Researcher: The target is a DUF3553 domain-containing protein from Pseudomonadota, with this sequence: MAVTSRKIAPGAKPKVTRPKKVAAAPAEVEYVSPFSVGTRVTHASFGDGEIAEITKNQLAIRFDNAGSKVILDSFVTRQRS

The starting binder is a nanobody, numbered sequentially along its chain: QVQLQESGGGLVQAGGSLRLSCAASGTISSIDPMGWYRQAPGKEREFVATIEYRGIANYADSVKGRFTISRDNAKNTVYLQMNSLKPEDTAVYYCAVMRRGIIGWNDDGSYWGQGTQVTVSS

Backbone model:
């Protein structure tokens, strides 16, 4: 806190509250999948399938006509209808 | 056509470190994931690490905490920093570009390098 100022506050009461940025731990970057297990998706080369398992950005997908594959989630979209 | 050139392999004592590099050239998309697989004699090729365009990496459990993958998207070059090496890390290490977002060594359409030998002595 560097601003010459932490003390200027009109109420510099003690507890401060301010402080810690309790939620300020910039923890490691966590990846949250935009998909859920069971979601049906489409891949440009393999067609439609269903997500069986998710590990970070990787989707284990059972495709209707191309078997099971692990696909990076940026390469599929939710199946229309 | 994609060409992959691995470098950085060699002989190292257990506990030591090596850094592998792989430069990709040719018709490659910067969004295609890149990664490393390895194959020890008499064993099936196994996944080591991948990294994709956003910088998100995945590691095999056997190397987590010891290996770090990184990527220079401007050079289409992927690196594998291998620390705390063990004799069981001995293998030929293959660089790969995984087209269509498919993660796996059996997939058609991925491009693979010729491999670089890593040998870890006790």
């Amino acid at each position: 806190m560097a601003v010459t100022s932490r003390k200027i506050a009109p109420g510099a009461k003690p507890k401060v509250t301010r402080p810690k940025k309790v939620a300020a731990a910039p923890a490691e970057v966590e990846y949250v999948s935009p998909f859920s297990v069971g979601t049906r998706v489409t891949h440009a080369s393999f067609g439609d399938g269903e997500i069986a398992e998710i590990t970070k950005n990787q989707l284990a997908i059972r495709f209707d006509n191309a078997g099971s594959k692990v696909i990076l989630d940026s390469f599929v979209t939710r199946q229309r209808s | 056509q994609v060409q992959l050139q691995e470098s950085g392999g060699g002989l190292v004592q257990a506990g030591g470190s090596l850094r592998l590099s792989c430069a990709a050239s040719g018709t490659i998309s910067s969004i295609d994931p890149m990664g490393w697989y390895r194959q020890a004699p008499g064993k099936e090729r196994e996944f080591v690490a991948t990294i994709e365009y956003r910088g998100i990496a995945n590691y095999a459990d056997s190397v987590k905490g010891r290996f770090t993958i990184s990527r220079d998207n401007a050079k289409n070059t992927v690196y594998l920093q291998m620390n705390s090496l063990k004799p069981e890390d001995t293998a030929v290490y293959y660089c790969a570009v995984m087209r269509r977002g498919i993660i796996g060594w059996n997939d058609d359409g991925s491009y693979w390098g010729q491999g670089t030998q890593v040998t870890v002595s006790s």

Where does it sit?

Modeller: On a surface of strands, loops and a short helix. Its CDR2 loop meets target Tyr31, Lys56 to Gln58, Leu72 and Asp73. CDR3 runs along target Val70 to Leu72 and reaches His43 and Phe46, while CDR1 rests on Leu72 and Phe75. None of these binders has been made or tested; all structures and outcomes are predictions.

Researcher: Call the best design so far the parent. What do I56D and I102F do to it?

Modeller: They bring a large predicted loss. Binder Ile56 lies against target Tyr31 and Asn57, and binder Ile102 against Phe46 and Ile71. The mutant cannot be placed reliably, so either the new charge or the bulkier ring could be responsible.

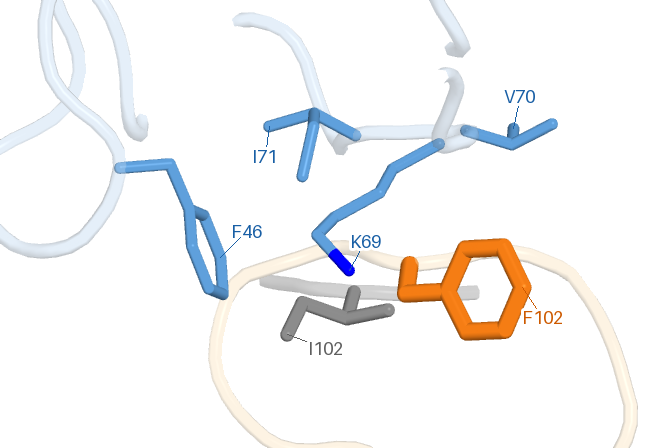
I102F is overlaid on the parent's pose near target Phe46 and Ile71, with the old side chain gray, the new one orange and target residues blue. Dashes in these pictures mark polar contacts in a single prediction; a bond that most other predictions lack is treated as absent in the text.

Researcher: What about I31R with I102L?

Modeller: This mutant is predicted to bind better and becomes the parent. Binder Leu102 keeps target Phe46 and Ile71 and adds Lys69, while binder Arg100 gains Phe46. Arg31 only grazes target Phe75, where isoleucine rested. Leucine's shape may suit the patch, though neither edit is isolated.

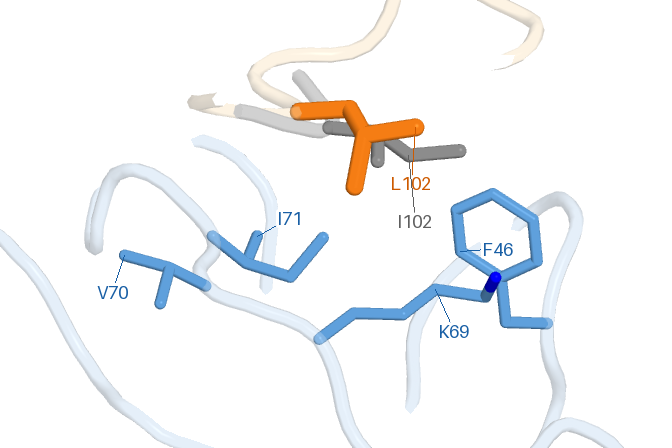
I102L is shown beside target Phe46, Lys69 and Ile71.

Researcher: And E52D, R100H and I103A together?

Modeller: They are predicted to be very harmful, leaving no dependable placement. In the parent, Glu52 meets target Leu72, Arg100 meets His43 and Phe46, and Ile103 covers Gln58 and Val70. Alanine would remove much of that cover, which is one possible cause.

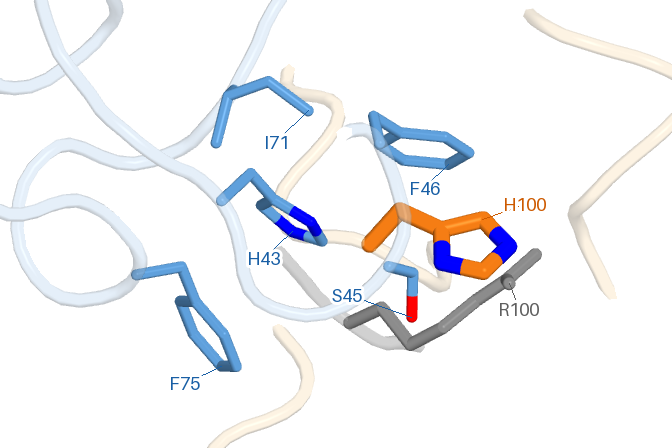
R100H is overlaid on the parent's pose near target His43, Ser45 and Phe46.

Researcher: How do M98D and R99K fare?

Modeller: They give a predicted gain, and both are carried forward. Neither original residue holds the target steadily; afterwards Asp98 still does not, and Lys99 just brushes target Phe75. The binder shifts, its Ile103 gaining target Leu72 as its Leu102 loses Phe46. The effect may be indirect, through loop shape.

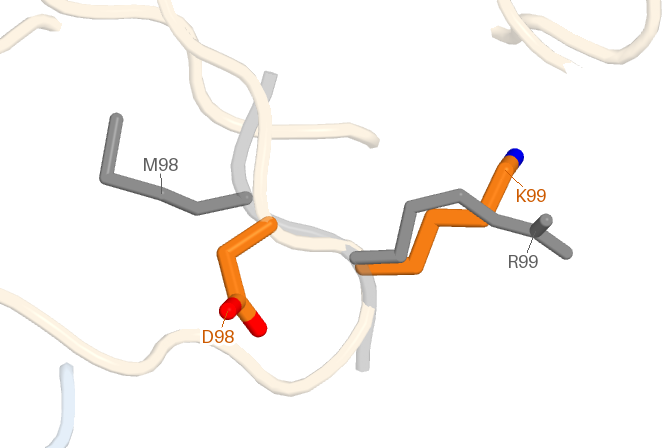
R99K and M98D are shown with the old binder laid onto the new pose and no target residue close enough to draw.

Researcher: What happens with R100H and W105Y?

Modeller: The pair is predicted to weaken binding. Binder His100 keeps the backbone hydrogen bond to target His43 but loses Ser45. Tyr105 gives up tryptophan's contacts with target Ile8 and Pro10, and the binder moves. Either shorter reach could matter.

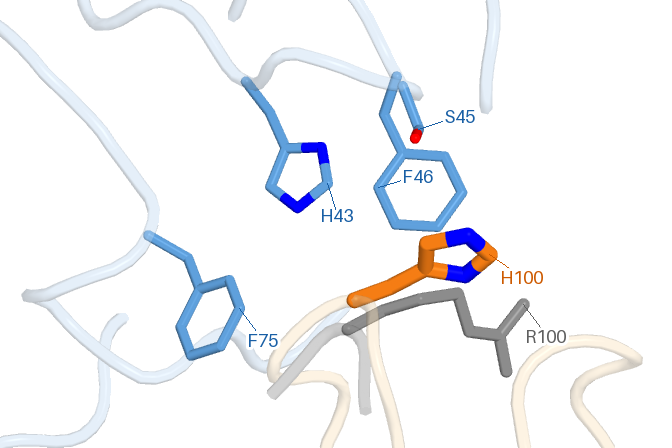
R100H is shown beside target His43, Ser45 and Phe46.

Researcher: Suppose W105Y comes with L102G.

Modeller: That is predicted to be harmless, with no real gain, so the parent stays. Binder Gly102 merely skims target Val70 and Ile71, where leucine lay against Lys69 and Ile71, and Tyr105 again loses Ile8 and Pro10. The binder shifts, but the contacts do not explain why these losses are tolerated.

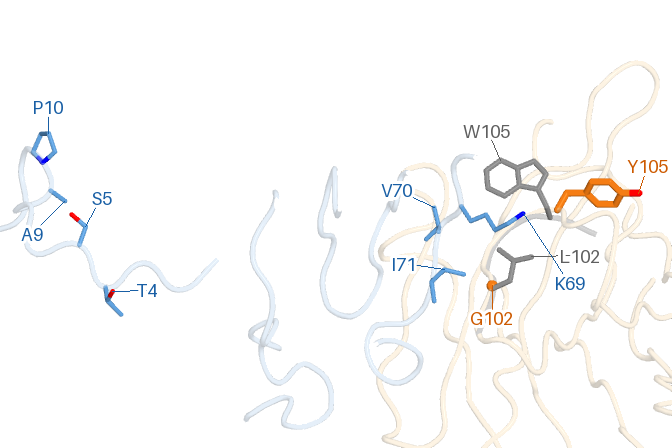
W105Y and L102G are shown with target residues including Pro10, Lys69 and Ile71.

Researcher: What of R31N, Y59S and G104D?

Modeller: This mutant underperforms the parent in silico. Binder position 31 still grazes target Phe75, and position 59 still has no stable partner. As the binder moves, position 104 trades a faint contact with target Ile8 for one with Val70. Such marginal changes explain little, though losing glycine's flexibility might matter.

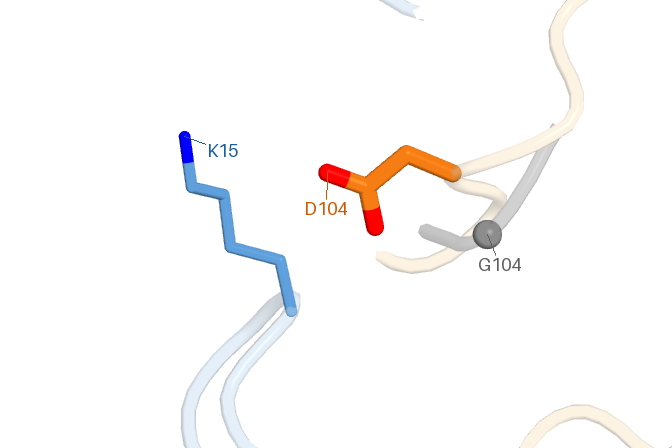
G104D is shown near target Lys15, with the old binder laid onto the new pose.

Researcher: And G101S with G104I?

Modeller: A large predicted loss, with no trustworthy structure of the complex. The parent's Gly101 hydrogen-bonds to target Leu72, backbone to backbone, while Gly104 only brushes Ile8. Glycine permits close approach and unusual backbone angles, so a side chain at either position may distort the loop.

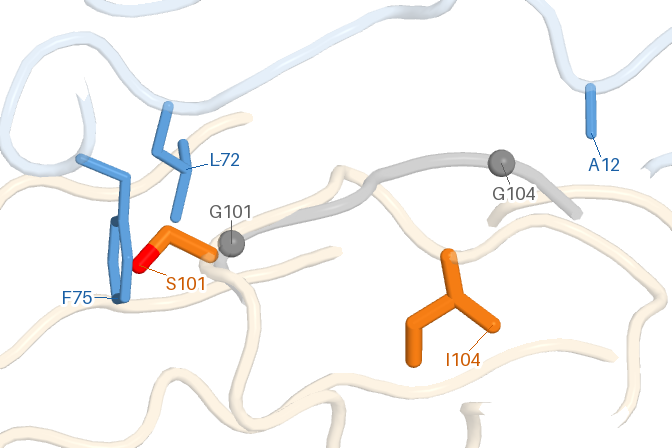
G101S and G104I are overlaid on the parent's pose near target Ala12, Leu72 and Phe75.

Researcher: How about R100W, L102V and I103L?

Modeller: The mutant is predicted to bind much worse. Binder Trp100 keeps target His43 and Ser45 but loses Phe46, Val102 swaps Lys69 for Phe46, and Leu103 retains isoleucine's partners. The binder shifts, and its Ile56 leaves target Lys56. With so much preserved, the size of the loss is not well explained.

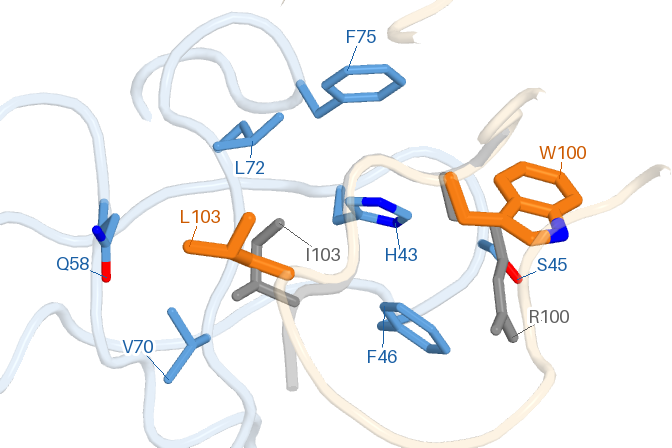
R100W and I103L are shown with target His43, Phe46, Gln58 and Val70.

Researcher: What do R100Y and W105Y give?

Modeller: They are predicted to weaken binding greatly. Binder Tyr100 keeps all of arginine's partners, Tyr105 loses target Ile8 and Pro10, and Leu102 regains Phe46 as the binder moves. Since W105Y is tolerated alongside L102G, suspicion leans toward the ring at position 100, although its contacts show no defect.

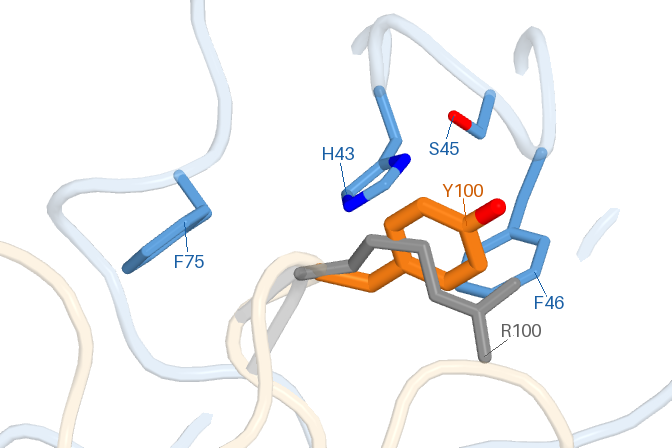
R100Y is shown beside target His43, Ser45 and Phe46.

Researcher: And Y59H with D107G?

Modeller: These edits are predicted to be helpful, and the mutant becomes the parent. Neither position engages the target steadily, before or after. The binder shifts and its Leu102 recovers target Phe46. Altered charge or loop flexibility could contribute, but that is inference.

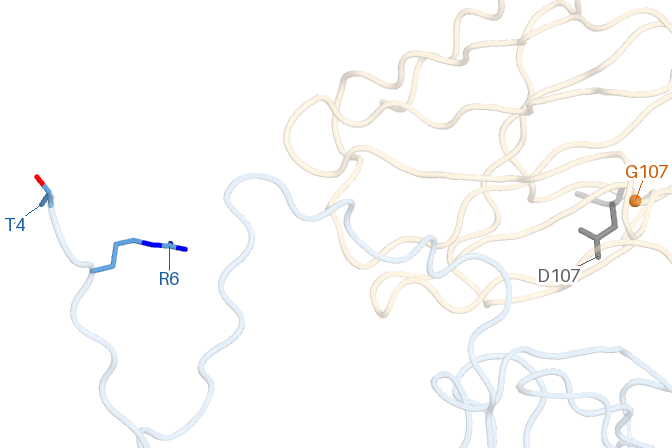
D107G is shown with target Thr4 and Arg6.

Researcher: What follows from G101F and L102M?

Modeller: Binding is predicted to be much weaker, and no reliable arrangement emerges. The parent's Leu102 lies against target Phe46, Lys69 and Ile71, and its Gly101 bonds to the Leu72 backbone. A ring could obstruct that pairing. This fits the G101S mutant too, though each carries another edit.

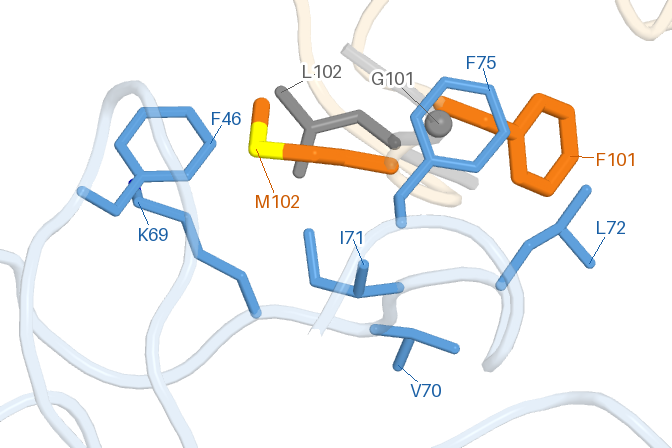
L102M and G101F are overlaid on the parent's pose near target Phe46, Ile71 and Leu72.

Researcher: Take R100Y with L102G.

Modeller: That is a predicted loss. Binder Tyr100 keeps arginine's contacts and also leans on target His43. Gly102 surrenders leucine's packing and only skims Val70 and Ile71, while binder Trp105 reaches Phe46 in a shifted complex. Glycine is tolerated in an earlier pairing, so the lost packing may not be the whole cause.

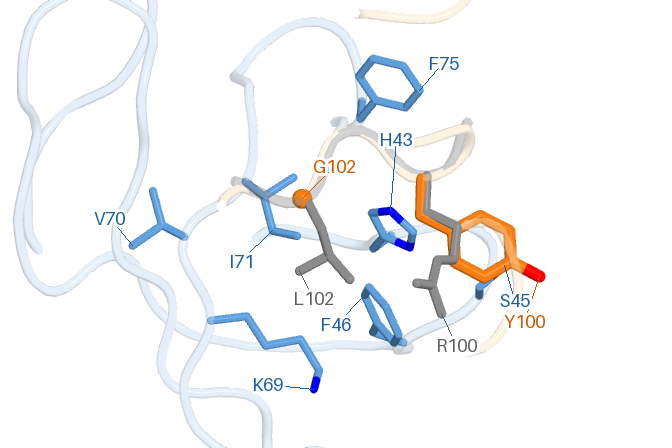
R100Y and L102G are shown with target His43, Phe46, Val70 and Ile71.

Researcher: How do I56E and K99M compare with the parent?

Modeller: They underperform it by a wide margin in silico, and the binder's placement becomes uncertain. The parent's Ile56 nestles against target Tyr31, Lys56 and Asn57, whereas Lys99 hardly reaches Phe75. As with I56D, partly burying a carboxylate may be costly, but neither acidic edit appears alone.

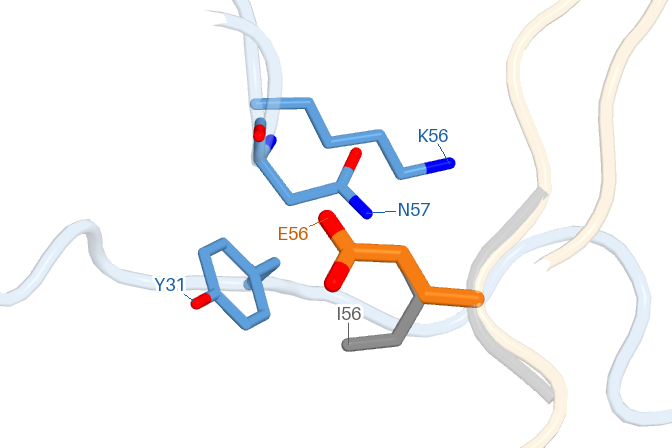
I56E is overlaid on the parent's pose near target Tyr31, Lys56 and Asn57.

Researcher: What about T50V, G55A and A57V?

Modeller: Predicted binding is essentially unchanged, so the parent stays. Binder position 50 still grazes target Gln58, and position 55 remains without a partner. Val57 keeps the backbone bond to target Lys56 and adds contact with Glu28. Binder Glu52 gains a hydrogen bond to target Asn57 but nears the negative Asp73, effects that may cancel.

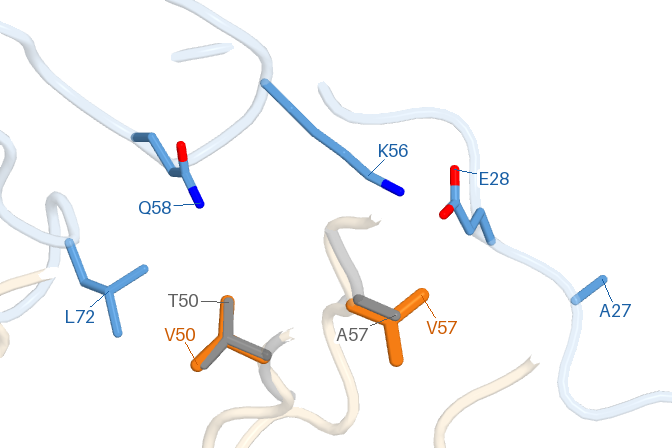
A57V and T50V are shown with target Glu28, Lys56 and Gln58.

Researcher: And R54Y with N58Y?

Modeller: The pair is predicted to be very harmful. Binder Tyr54 cannot replace arginine's salt bridge to target Asp73 and makes only glancing contacts. Tyr58 hydrogen-bonds to target Gln58 instead of Asn57, and the shifted binder loses its Ala57 backbone bond to Lys56. The rings appear to disrupt CDR2's polar network.

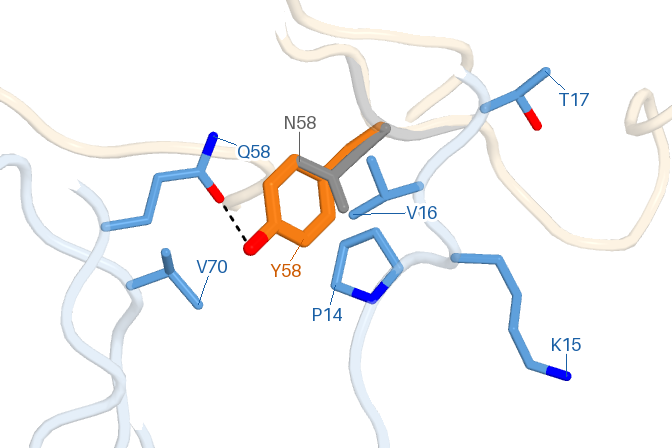
N58Y is shown near target Val16 and Gln58, with the old binder laid onto the new pose.

Researcher: What do R100K and L102F do?

Modeller: They produce a large predicted loss. Binder Lys100 retains arginine's contacts, while Phe102 keeps target Lys69 and Ile71 but loses Phe46. Both mutants carrying Phe102 fare badly, suggesting that the ring fits poorly, although their accompanying edits may contribute.

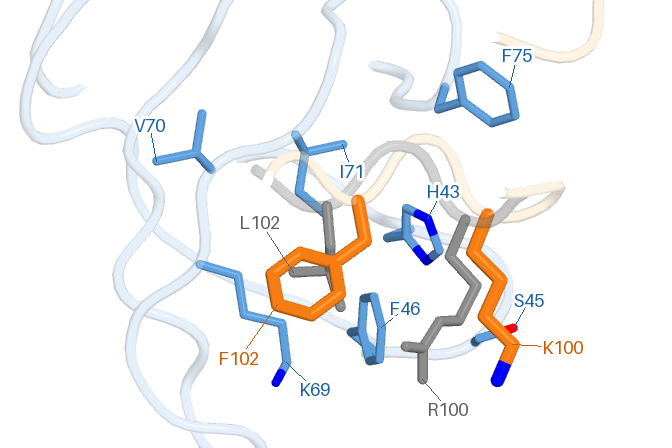
R100K and L102F are shown with target His43, Phe46, Lys69 and Ile71.

Researcher: How about E52D, R100N and W105F?

Modeller: They are predicted to strengthen binding, and all are kept. Binder Asp52 hydrogen-bonds to target Asn57 and rests on Leu72, both of which glutamate only brushed. Asn100 keeps the His43 backbone bond and Phe46 contact and adds a hydrogen bond to Ser45. Phe105 loses a faint contact with target Lys69. The binder shifts, gaining packing at target Tyr31 and losing some at Gln58, Phe46 and Leu72. Short polar groups may fit these spots well, but no edit earns sole credit.

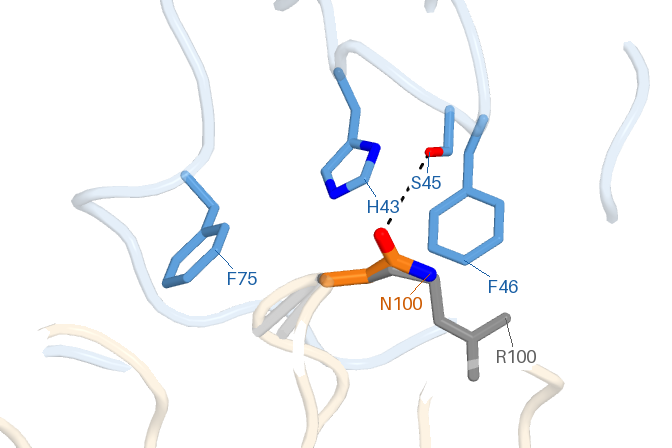
R100N is shown beside target His43, Ser45 and Phe46.

Researcher: Which design is best overall?

Modeller: That mutant, which is predicted to bind far better than the start, with a confidently modelled interface. It carries I31R, E52D, Y59H, M98D, R99K, R100N, I102L, W105F and D107G: QVQLQESGGGLVQAGGSLRLSCAASGTISSRDPMGWYRQAPGKEREFVATIDYRGIANHADSVKGRFTISRDNAKNTVYLQMNSLKPEDTAVYYCAVDKNGLIGFNGDGSYWGQGTQVTVSS

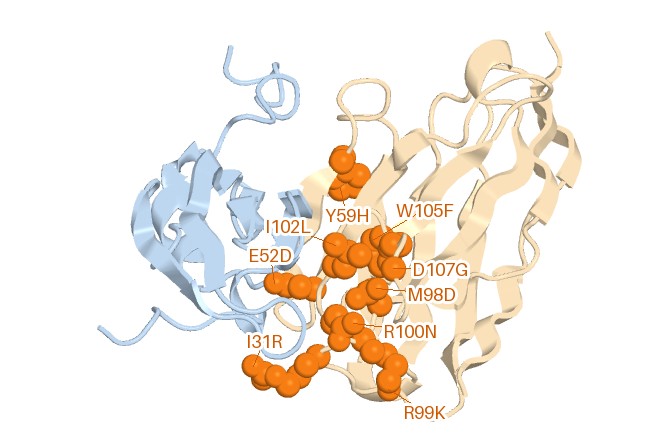
The whole final complex is shown with the target pale blue, the binder pale orange and side chains that differ from the start as orange spheres.

Researcher: So what does this target want from a binder?

Modeller: The predictions favor a CDR3 that pairs its backbone with target Val70 and Leu72, using Ile103 and a compact Gly101. Leucine suits binder position 102, against target Lys69 and Ile71, though glycine is tolerated once. At position 100, a small polar asparagine engages target His43, Ser45 and Phe46.

In CDR2, they favor Arg54 opposite target Asp73, hydrophobic Ile56 against Tyr31, and short hydrogen-bonding side chains at positions 52 and 58 for Asn57. Binder Thr50 bonds to target Gln58 and Ala57 makes a backbone bond with Lys56, while CDR1's Pro33 covers Leu72 and Phe75.

They disfavor acids at binder position 56, any side chain at 101, and aromatic rings at 54, 58, 100 or 102. Because every mutant combines edits, each of these preferences remains an inference.